# Designing an antibody Fv against a bacterial cytoskeletal protein

The target is a polymer-forming cytoskeletal protein from bacteria, or possibly one domain of it: MPKKTVVGEFEGNKFVLENTWLSGAKLFHGGELVASNSEQFALDKNKAIMSAKVMIGEVERLVEVFAYAIFTVKLQIRIDGKKIAGDKL

The starting binder is an antibody Fv: VH: EVQLVESGGGLVQPGGSLRLSCATSGFTSKVSYTSWVRQPPGKALEWLGFIAKNEKGETTEYSASVKGRFSISRDNSQSILYLQMNTLRAEDSATYYCARRDLEIYNLAYWGQGTSVTVSS VL: DIVMTQSPSSLAVSAGEKVTMSCKSSQSLYDILADINQLAWYQQKPGQSPKLLIYWASTRASGVPDRFTGSGSGTDFTLTINGVQAEDLAVYYCKQSLSAPTFGGGTKLELK

The two are predicted to dock like this:
């Protein structure tokens, strides 16, 4: 499976989600790794595979990554429960 | 060496039921994605459904053509998969394959030899 | 469901000739975030189960000879056999895996 990259932006903050077979999923905020999940394959699209609390401006936000990897790898970034980038699951 | 072997095919009357088995061996991952695919004589391949498992759970999905009539399950050892076929019809006559995804390729790379099902009065 | 349409339904060629066959999908199979097309080609020889030839539209599976080439993107895909050999007698199927998989109707290759 080639590297899949989801890039999102929220209030001027850049998030990069990368997924590869060898390294699993990695979430970056402003170039800094803030969460990772080396487990392979996600079967439950309703549960985050990883999350992090990050400061965006002066507000702490919950950033979550959801995945559904049945037919192909689908990935989505949510901030405070709202999709900001990625696939429709 | 990876291997899938289907069994349990045969002759059945319309309205009847049949359970097919798929014995798997040589796979080392605790993650599996295995599908059932059928092929009526002289016709195209048709995907029927899958069963996928990782350490956190198991899920199944079915094609619209068989949903509600067919179900996919595993035994306790998880080395045998089943296709339970109920309310069989003449159009269900086919060779039935189990096929397993290569985890890196994300495609059905490992296929069994198939088992034949004939639905006839 | 994504409908896969293959053409021609059959063709006959002499050994050594170049063969092309078409596969068209009712929706784009391109995953822009992964930069791949979710399209595979399978070979099924008489009396045998299907064998994966090509995945992601253009990547040959392990052990597949260089004479097999997959190409195309989006909705239009081609399988090419450059210098057909006797062992290539088979039906060739395309399959999408962007969603619940669907196969094309197949192209039967016969040798004269």
């Amino acid at each position: 499976m080639p590297k899949k990259t989801v890039v999102g932006e929220f209030e001027g903050n850049k998030f990069v989600l990368e997924n590869t077979w060898l390294s699993g999923a990695k979430l970056f905020h402003g170039g800094e790794l803030v969460a990772s999940n080396s487990e392979q394959f996600a079967l439950d699209k309703n549960k985050a595979i990883m999350s992090a609390k990050v400061m965006i401006g002066e507000v702490e936000r919950l950033v979550e990554v959801f995945a559904y990897a049945i037919f192909t790898v689908k990935l989505q970034i949510r901030i405070d429960g709202k999709k900001i980038a990625g696939d429709k699951l | 060496e990876v291997q899938l072997v289907e069994s349990g095919g045969g002759l059945v009357q319309p309205g009847g039921s049949l359970r097919l088995s798929c014995a798997t061996s040589g796979f080392t991952s605790k993650v599996s994605y295995t599908s059932w695919v059928r092929q009526p004589p002289g016709k195209a391949l048709e995907w029927l459904g899958f069963i996928a498992k990782n350490e956190k759970g198991e899920t199944t999905e079915y094609s619209a053509s068989v949903k509600g009539r067919f179900s996919i399950s595993r035994d306790n050892s998880q080395s045998i998969l089943y296709l339970q076929m109920n309310t069989l019809r003449a159009e269900d006559s086919a060779t039935y394959y189990c096929a397993r995804r290569d985890l890196e390729i994300y495609n059905l790379a490992y296929w069994g030899q198939g088992t034949s099902v004939t639905v006839s009065s | 469901d994504i409908v896969m349409t293959q053409s021609p339904s059959s063709l006959a060629v002499s050994a050594g000739e170049k063969v092309t066959m078409s596969c068209k999908s009712s929706q784009s199979l391109y995953d822009i975030l992964a930069d791949i097309n979710q399209l595979a080609w399978y070979q099924q020889k008489p009396g045998q189960s299907p064998k994966l030839l090509i995945y992601w539209a253009s990547t040959r599976a392990s052990g597949v000879p260089d004479r097999f080439t997959g190409s195309g993107s989006g909705t239009d895909f081609t399988l090419t056999i450059n210098g057909v050999q006797a062992e290539d007698l088979a039906v060739y199927y395309c399959k999408q895996s962007l969603s619940a998989p669907t196969f094309g109707g197949g192209t039967k290759l016969e040798l004269k």

The site centers on the target's Ala69 to Val73 stretch, where a loop presents Ile70 and Phe71. VH also meets the target's Trp21, Glu39, Phe41 and Leu43, while VL reaches its N-terminus, from Met1 to Thr5. Binder residues always carry a VH or VL label here, and numbering is sequential along each chain instead of following an antibody scheme.

All structures and outcomes below are computed predictions, and none comes from a binding experiment. Each design is built on the best one so far, called the baseline, and compared with it.

1. Mutating VL isoleucine 36 to leucine, in CDR-L1, is predicted to be beneficial. Isoleucine rests against the target's Met1 and Pro2, whereas leucine keeps only Pro2. Elsewhere, VL Leu98 gains a backbone hydrogen bond to target Lys74, while VL Trp56 leaves Met1 and VL Ala100 eases off Phe71. The new bond may outweigh the lost packing. This design becomes the baseline.

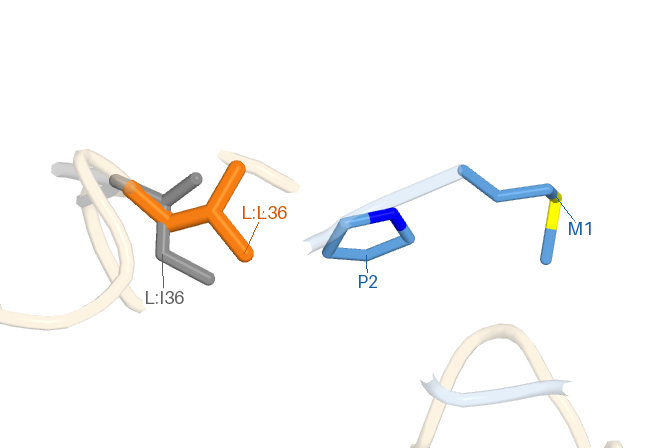
VL isoleucine 36 to leucine, with the old side chain in gray, the new one in orange, and target Met1 and Pro2 in blue. In every panel, a dashed line is a polar contact in that particular model; only those that persist from model to model count as bonds in the text.

2. With VH tyrosine 106 to isoleucine, in CDR-H3, the design scores below the baseline. The tyrosine lies against the target's Trp21, Phe41 and the whole run from Ala69 to Val73, but isoleucine reaches only Trp21. Hydrogen bonds from other binder residues to Ala69, Thr72 and Lys74 also disappear, suggesting that the broad ring helps seat its neighbors. Tyrosine stays.

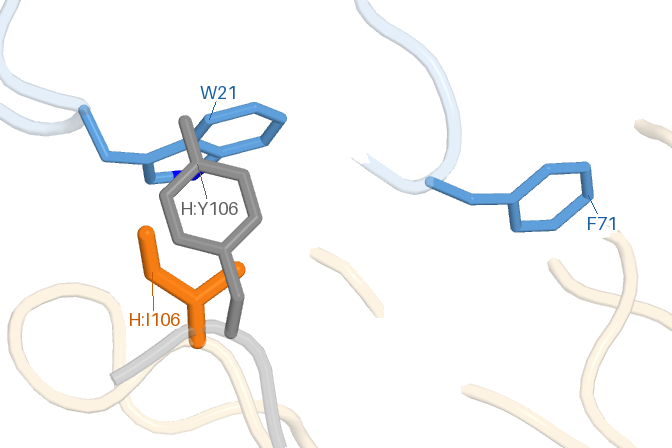
VH tyrosine 106 to isoleucine near target Trp21 and Phe71, with the old binder laid onto the new pose.

3. Changing VL alanine 100 to leucine, in CDR-L3, is predicted to be strongly deleterious. The alanine only grazes target Phe71, and with leucine the complex cannot be modelled reliably. There may be too little room for a larger side chain, though no contacts are available to confirm this. The mutation is dropped.

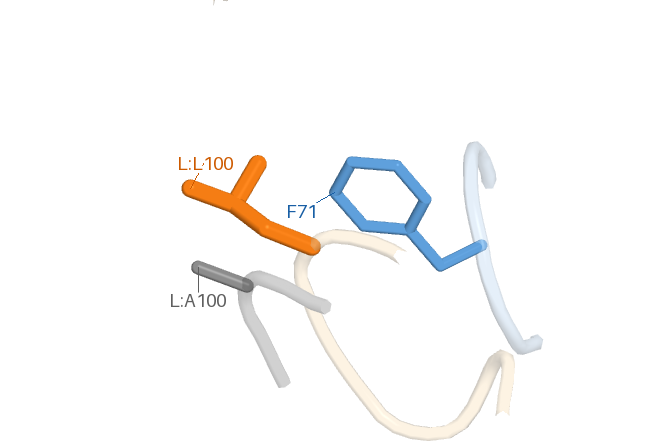
VL alanine 100 to leucine beside target Phe71.

4. The design with VH tyrosine 106 to arginine is expected to be a much weaker binder. Arginine keeps the contact with target Trp21 and hydrogen-bonds to the backbone of Gln40, but gives up Phe41 and the Ala69 to Val73 stretch. VH Arg101 also loses its bond to Ala69. Like isoleucine, this flexible, charged side chain seems unable to replace a flat ring on a largely nonpolar surface. The baseline holds.

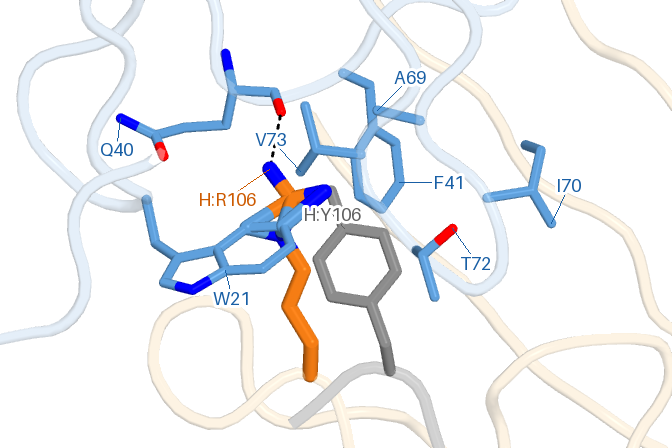
VH tyrosine 106 to arginine among target Trp21, Gln40, Phe41, Ala69, Ile70, Thr72 and Val73.

5. Combining VH arginine 101 to lysine, VH tyrosine 106 to leucine and VL leucine 33 to isoleucine scores far below the baseline. Beforehand, the arginine in CDR-H3 bonds to the target backbone at Ala69 and Ile70, the tyrosine covers the central loop, and the leucine in CDR-L1 meets Lys4 and Thr5. Afterward, no dependable binding arrangement emerges. Designs 2 and 4 make the lost tyrosine a suspect, but the effects cannot be separated, and none of the mutations is kept.

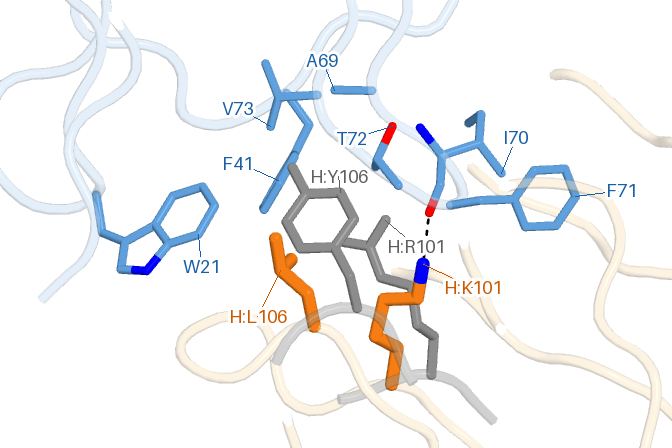
VH tyrosine 106 to leucine and VH arginine 101 to lysine, with target Trp21, Phe41 and Ala69 through Val73.

6. Mutating VH tyrosine 33 to valine, in CDR-H1, is expected to give a stronger binder. Tyrosine touches the target's Phe41, Leu43 and Ile70 and hydrogen-bonds to the Ala69 backbone, while valine merely brushes Ile70. The contacts do not explain the gain, although the big ring may have been crowding this part of the site. Valine is carried forward.

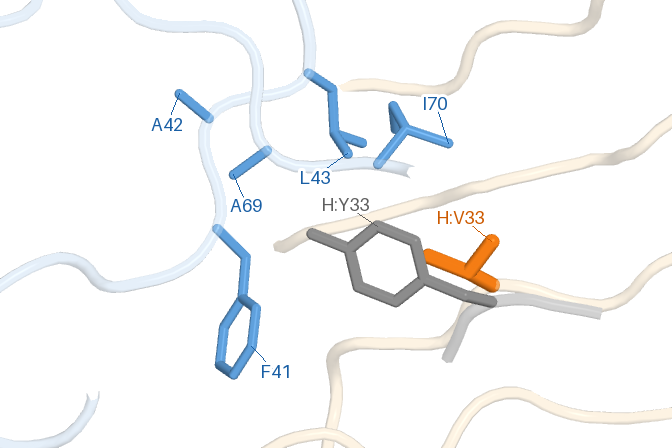
VH tyrosine 33 to valine, with target Phe41, Ala42, Leu43, Ala69 and Ile70.

7. Together, VH alanine 52 to serine, VL aspartate 31 to serine and VL leucine 98 to histidine are predicted to be highly deleterious. VH Ser52, in CDR-H2, still meets target Leu43. VL Ser31 forfeits the salt bridge to target Lys4, though it also removes a negative charge near Asp87, and VL His98 lacks the backbone bond to Lys74. The lost polar links are a plausible cause, but no single mutation can be blamed. All are discarded.

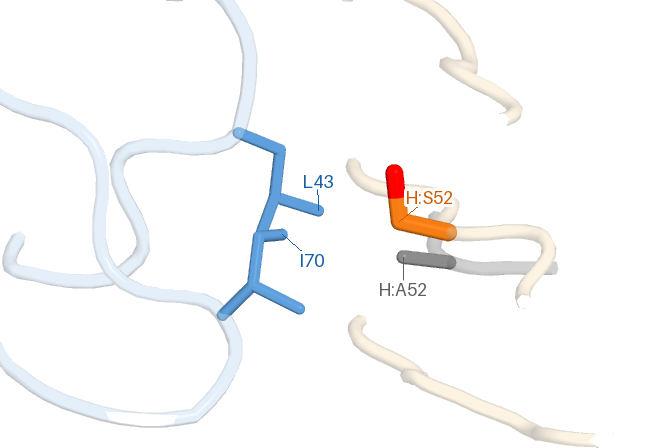
VH alanine 52 to serine beside target Leu43 and Ile70.

8. The design with VL leucine 33 to asparagine scores above the baseline. Both residues lean on target Lys4 and form a backbone-to-backbone hydrogen bond with Thr5, but asparagine also fits against Thr5 and Val6. A compact polar side chain may suit this strand better. CDR-H3 adjusts too: VH Leu103 and VH Glu104 take over target Trp21 from VH Tyr106 and VL Leu36, and VH Glu104 gains a backbone bond with Met1. This is the new baseline.

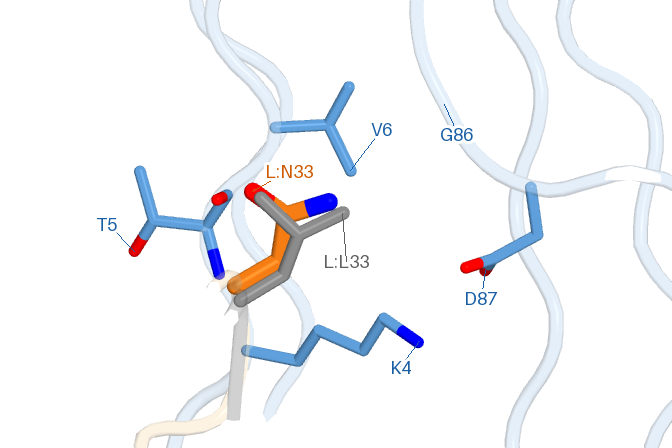
VL leucine 33 to asparagine, with target Lys4, Thr5, Val6, Gly86 and Asp87.

9. A design carrying VH arginine 101 to lysine, VL serine 97 to lysine and VL leucine 98 to glutamine is expected to be a weaker binder. VH Lys101 keeps the hydrogen bond to the target's Ile70 backbone but loses Ala69, which VH Tyr106 picks up while slipping off Ile70. In CDR-L3, VL Lys97 adds packing and a hydrogen bond at target Phe71, and VL Gln98 preserves the Lys74 bond. Losing arginine's reach, or putting a charge beside Phe71, could outweigh the additions. The baseline is unchanged.

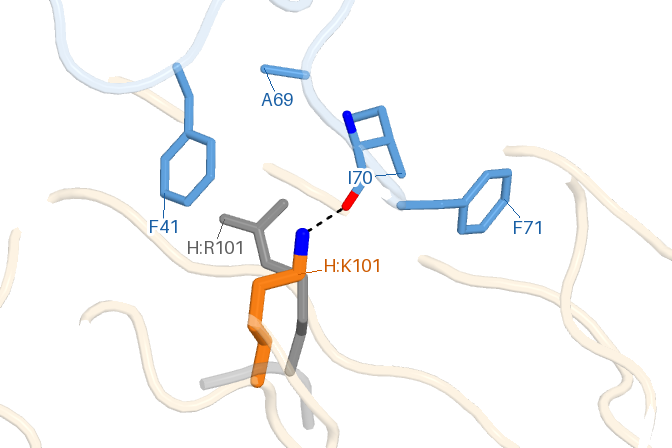
VH arginine 101 to lysine, with target Phe41, Ala69, Ile70 and Phe71.

10. Changing VH lysine 53 to arginine, in CDR-H2, is predicted to be neutral. Both side chains are long and positive, and both only skim target Leu43, so the interface has little to register. The baseline keeps its lysine.

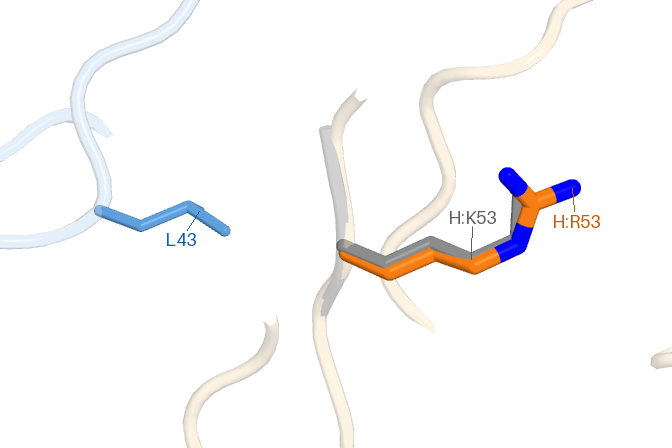
VH lysine 53 to arginine near target Leu43.

11. With VH valine 31 to phenylalanine, VH valine 33 to asparagine and VH arginine 101 to histidine, the design scores below the baseline. In CDR-H1, VH Phe31 touches target Gln40 as well as Phe41, and VH Asn33 meets Phe41 and bonds to the Ile70 backbone. VH His101, however, loses arginine's packing on Phe41 and its bonds to Ala69 and Ile70. That loss may dominate, though this design does not isolate it. The set is left behind.

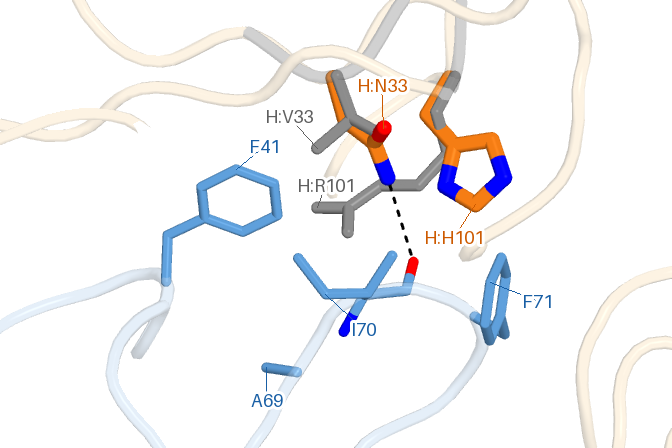
VH arginine 101 to histidine and VH valine 33 to asparagine, with target Phe41, Ala69, Ile70 and Phe71.

12. Mutating VH alanine 52 to valine is predicted to be severely deleterious. Alanine's methyl group sits against target Leu43, and the valine variant cannot be placed on the target with confidence. A tight space that excludes a branched side chain is a reasonable guess. Alanine remains.

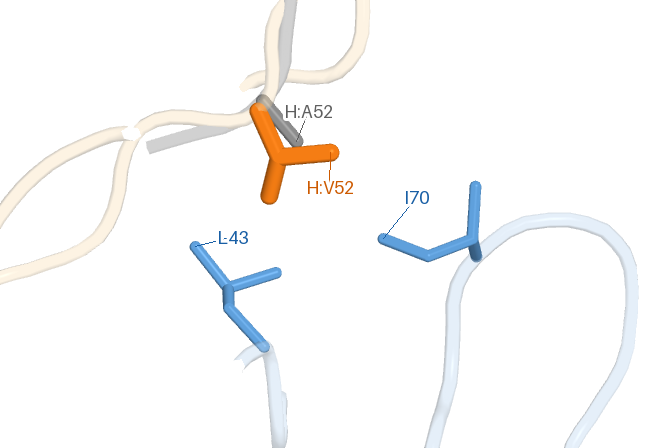
VH alanine 52 to valine near target Leu43 and Ile70, with the variant laid onto the earlier design's pose.

13. The design with VL serine 97 to threonine scores about level with the baseline. Serine makes only glancing contact with target Phe71 and Thr72. Threonine, with its extra methyl group, settles against Phe71, but that brings no clear predicted benefit and the mutation is not adopted.

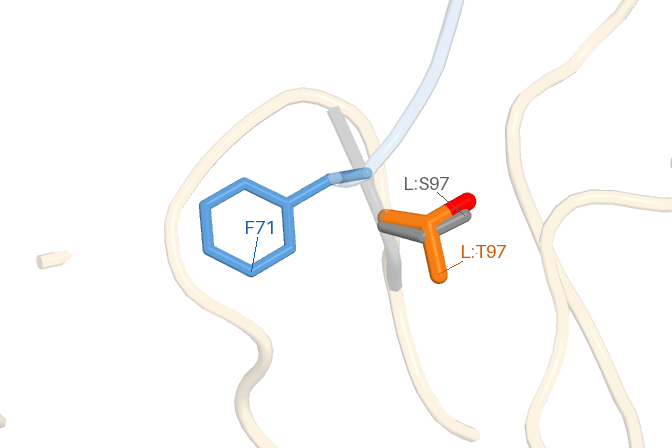
VL serine 97 to threonine beside target Phe71.

14. Changing VL serine 97 to glycine is predicted to be neutral as well. Glycine stays at the fringe of target Phe71 and Thr72, just as serine does. Taken with design 13, this suggests that the hydroxyl contributes little and that several small residues fit. Serine is retained.

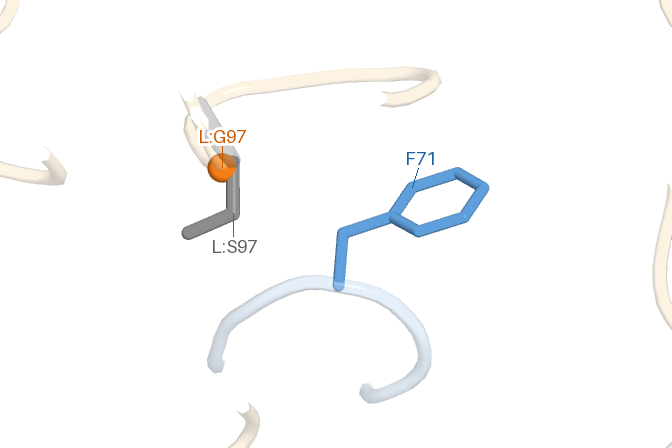
VL serine 97 to glycine, with target Phe71 and Thr72.

15. With VH glutamate 104 to aspartate, in CDR-H3, the design is expected to bind about as well as the baseline. The shorter acid still touches target Trp21 but loses the backbone bond with Met1, while VH Thr59 gains contact with Leu43. Either that bond matters little or the changes offset each other. Glutamate stays.

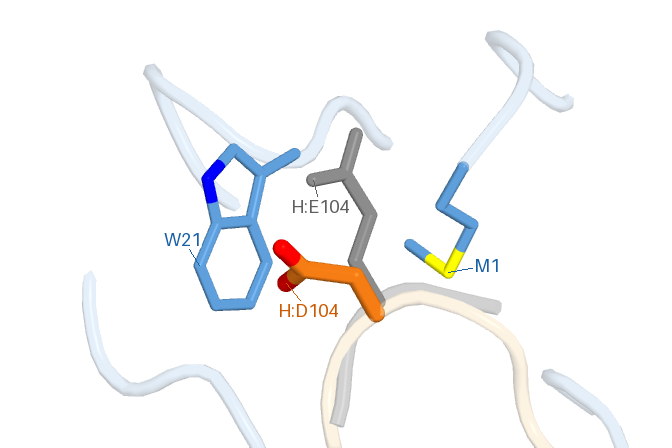
VH glutamate 104 to aspartate, with target Met1 and Trp21.

16. Mutating VH arginine 101 to tryptophan scores far below the baseline. Tryptophan finds target Phe71 but abandons Phe41 and the hydrogen bonds to the Ala69 and Ile70 backbone. Other VH contacts with Leu43, Trp21 and Met1 go too. Arginine's forked tip can donate hydrogen bonds to neighboring carbonyls, a job that a bulky ring apparently cannot take over. Arginine is kept.

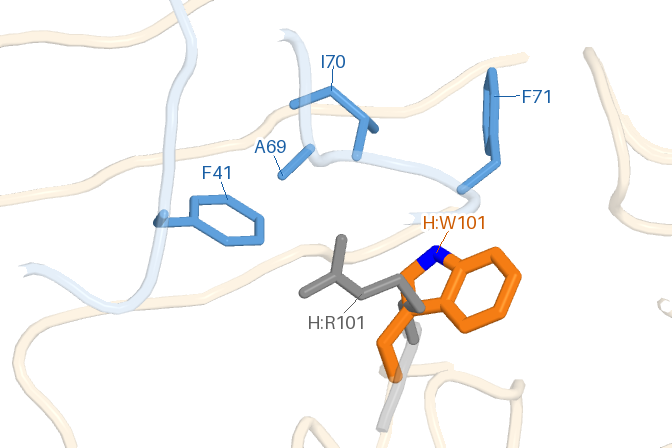
VH arginine 101 to tryptophan, with target Phe41, Ala69, Ile70 and Phe71.

17. Combining VH lysine 53 to tryptophan, VL glutamine 38 to tyrosine and VL leucine 98 to tyrosine is predicted to be beneficial. VH Trp53 hardly reaches target Leu43, like the lysine before it. VL Tyr38, in CDR-L1, stays against Thr72 without glutamine's hydrogen bond, and VL Tyr98 keeps the backbone bond to Lys74. Elsewhere, VH Val33 and VL Ser97 close in on target Phe71, VH Tyr106 regains Trp21 from VH Leu103 and VH Glu104, and the backbone bond to Met1 is lost. A snugger fit around Phe71 may explain the gain, but the credit belongs to the whole set, which is carried forward.

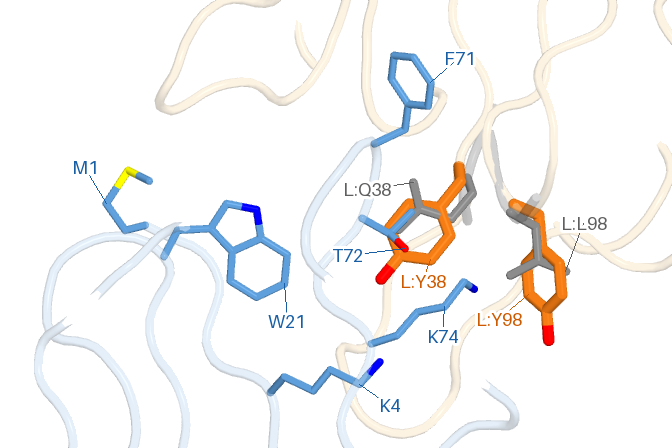
VL glutamine 38 to tyrosine and VL leucine 98 to tyrosine, with target Met1, Lys4, Trp21, Phe71, Thr72 and Lys74.

Design 17 is the best overall. It scores far above the starting Fv, and its interface is modelled with confidence. It differs from the start by VH Val33, VH Trp53, VL Asn33, VL Leu36, VL Tyr38 and VL Tyr98.

The final sequence: VH: EVQLVESGGGLVQPGGSLRLSCATSGFTSKVSVTSWVRQPPGKALEWLGFIAWNEKGETTEYSASVKGRFSISRDNSQSILYLQMNTLRAEDSATYYCARRDLEIYNLAYWGQGTSVTVSS VL: DIVMTQSPSSLAVSAGEKVTMSCKSSQSLYDINADLNYLAWYQQKPGQSPKLLIYWASTRASGVPDRFTGSGSGTDFTLTINGVQAEDLAVYYCKQSYSAPTFGGGTKLELK

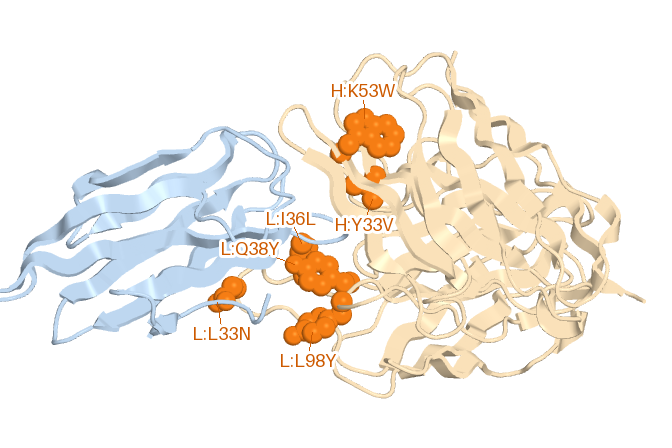
The whole final complex, with the target in pale blue, the binder in pale orange, and side chains that differ from the start as orange spheres.

Against this target, the predictions favor a binder that surrounds the nonpolar side chains of Ile70 and Phe71 while hydrogen-bonding to the nearby backbone. VH Tyr106 supplies a broad aromatic surface and VH Arg101 supplies the donors, and every design replacing either scores lower. VH Trp47, VH Phe50 and VL Pro101 help enclose Phe71, though their importance is untested.

Along the target's N-terminus, the predictions favor asparagine at VL 33 and leucine at VL 36. The best design also retains the salt bridge from VL Asp31 to Lys4 and the backbone bond from VL 98 to Lys74, although neither is tested alone. Aromatic residues at VH 53, VL 38 and VL 98 are favored as a group.

Elsewhere the predictions favor small side chains: valine over tyrosine at VH 33, and alanine at VH 52 and VL 100, while VL 97 accepts glycine, serine or threonine. The changes to avoid are adding bulk at those alanines, beside the target's Leu43 and Phe71, and trading away the CDR-H3 tyrosine or arginine for new contacts elsewhere.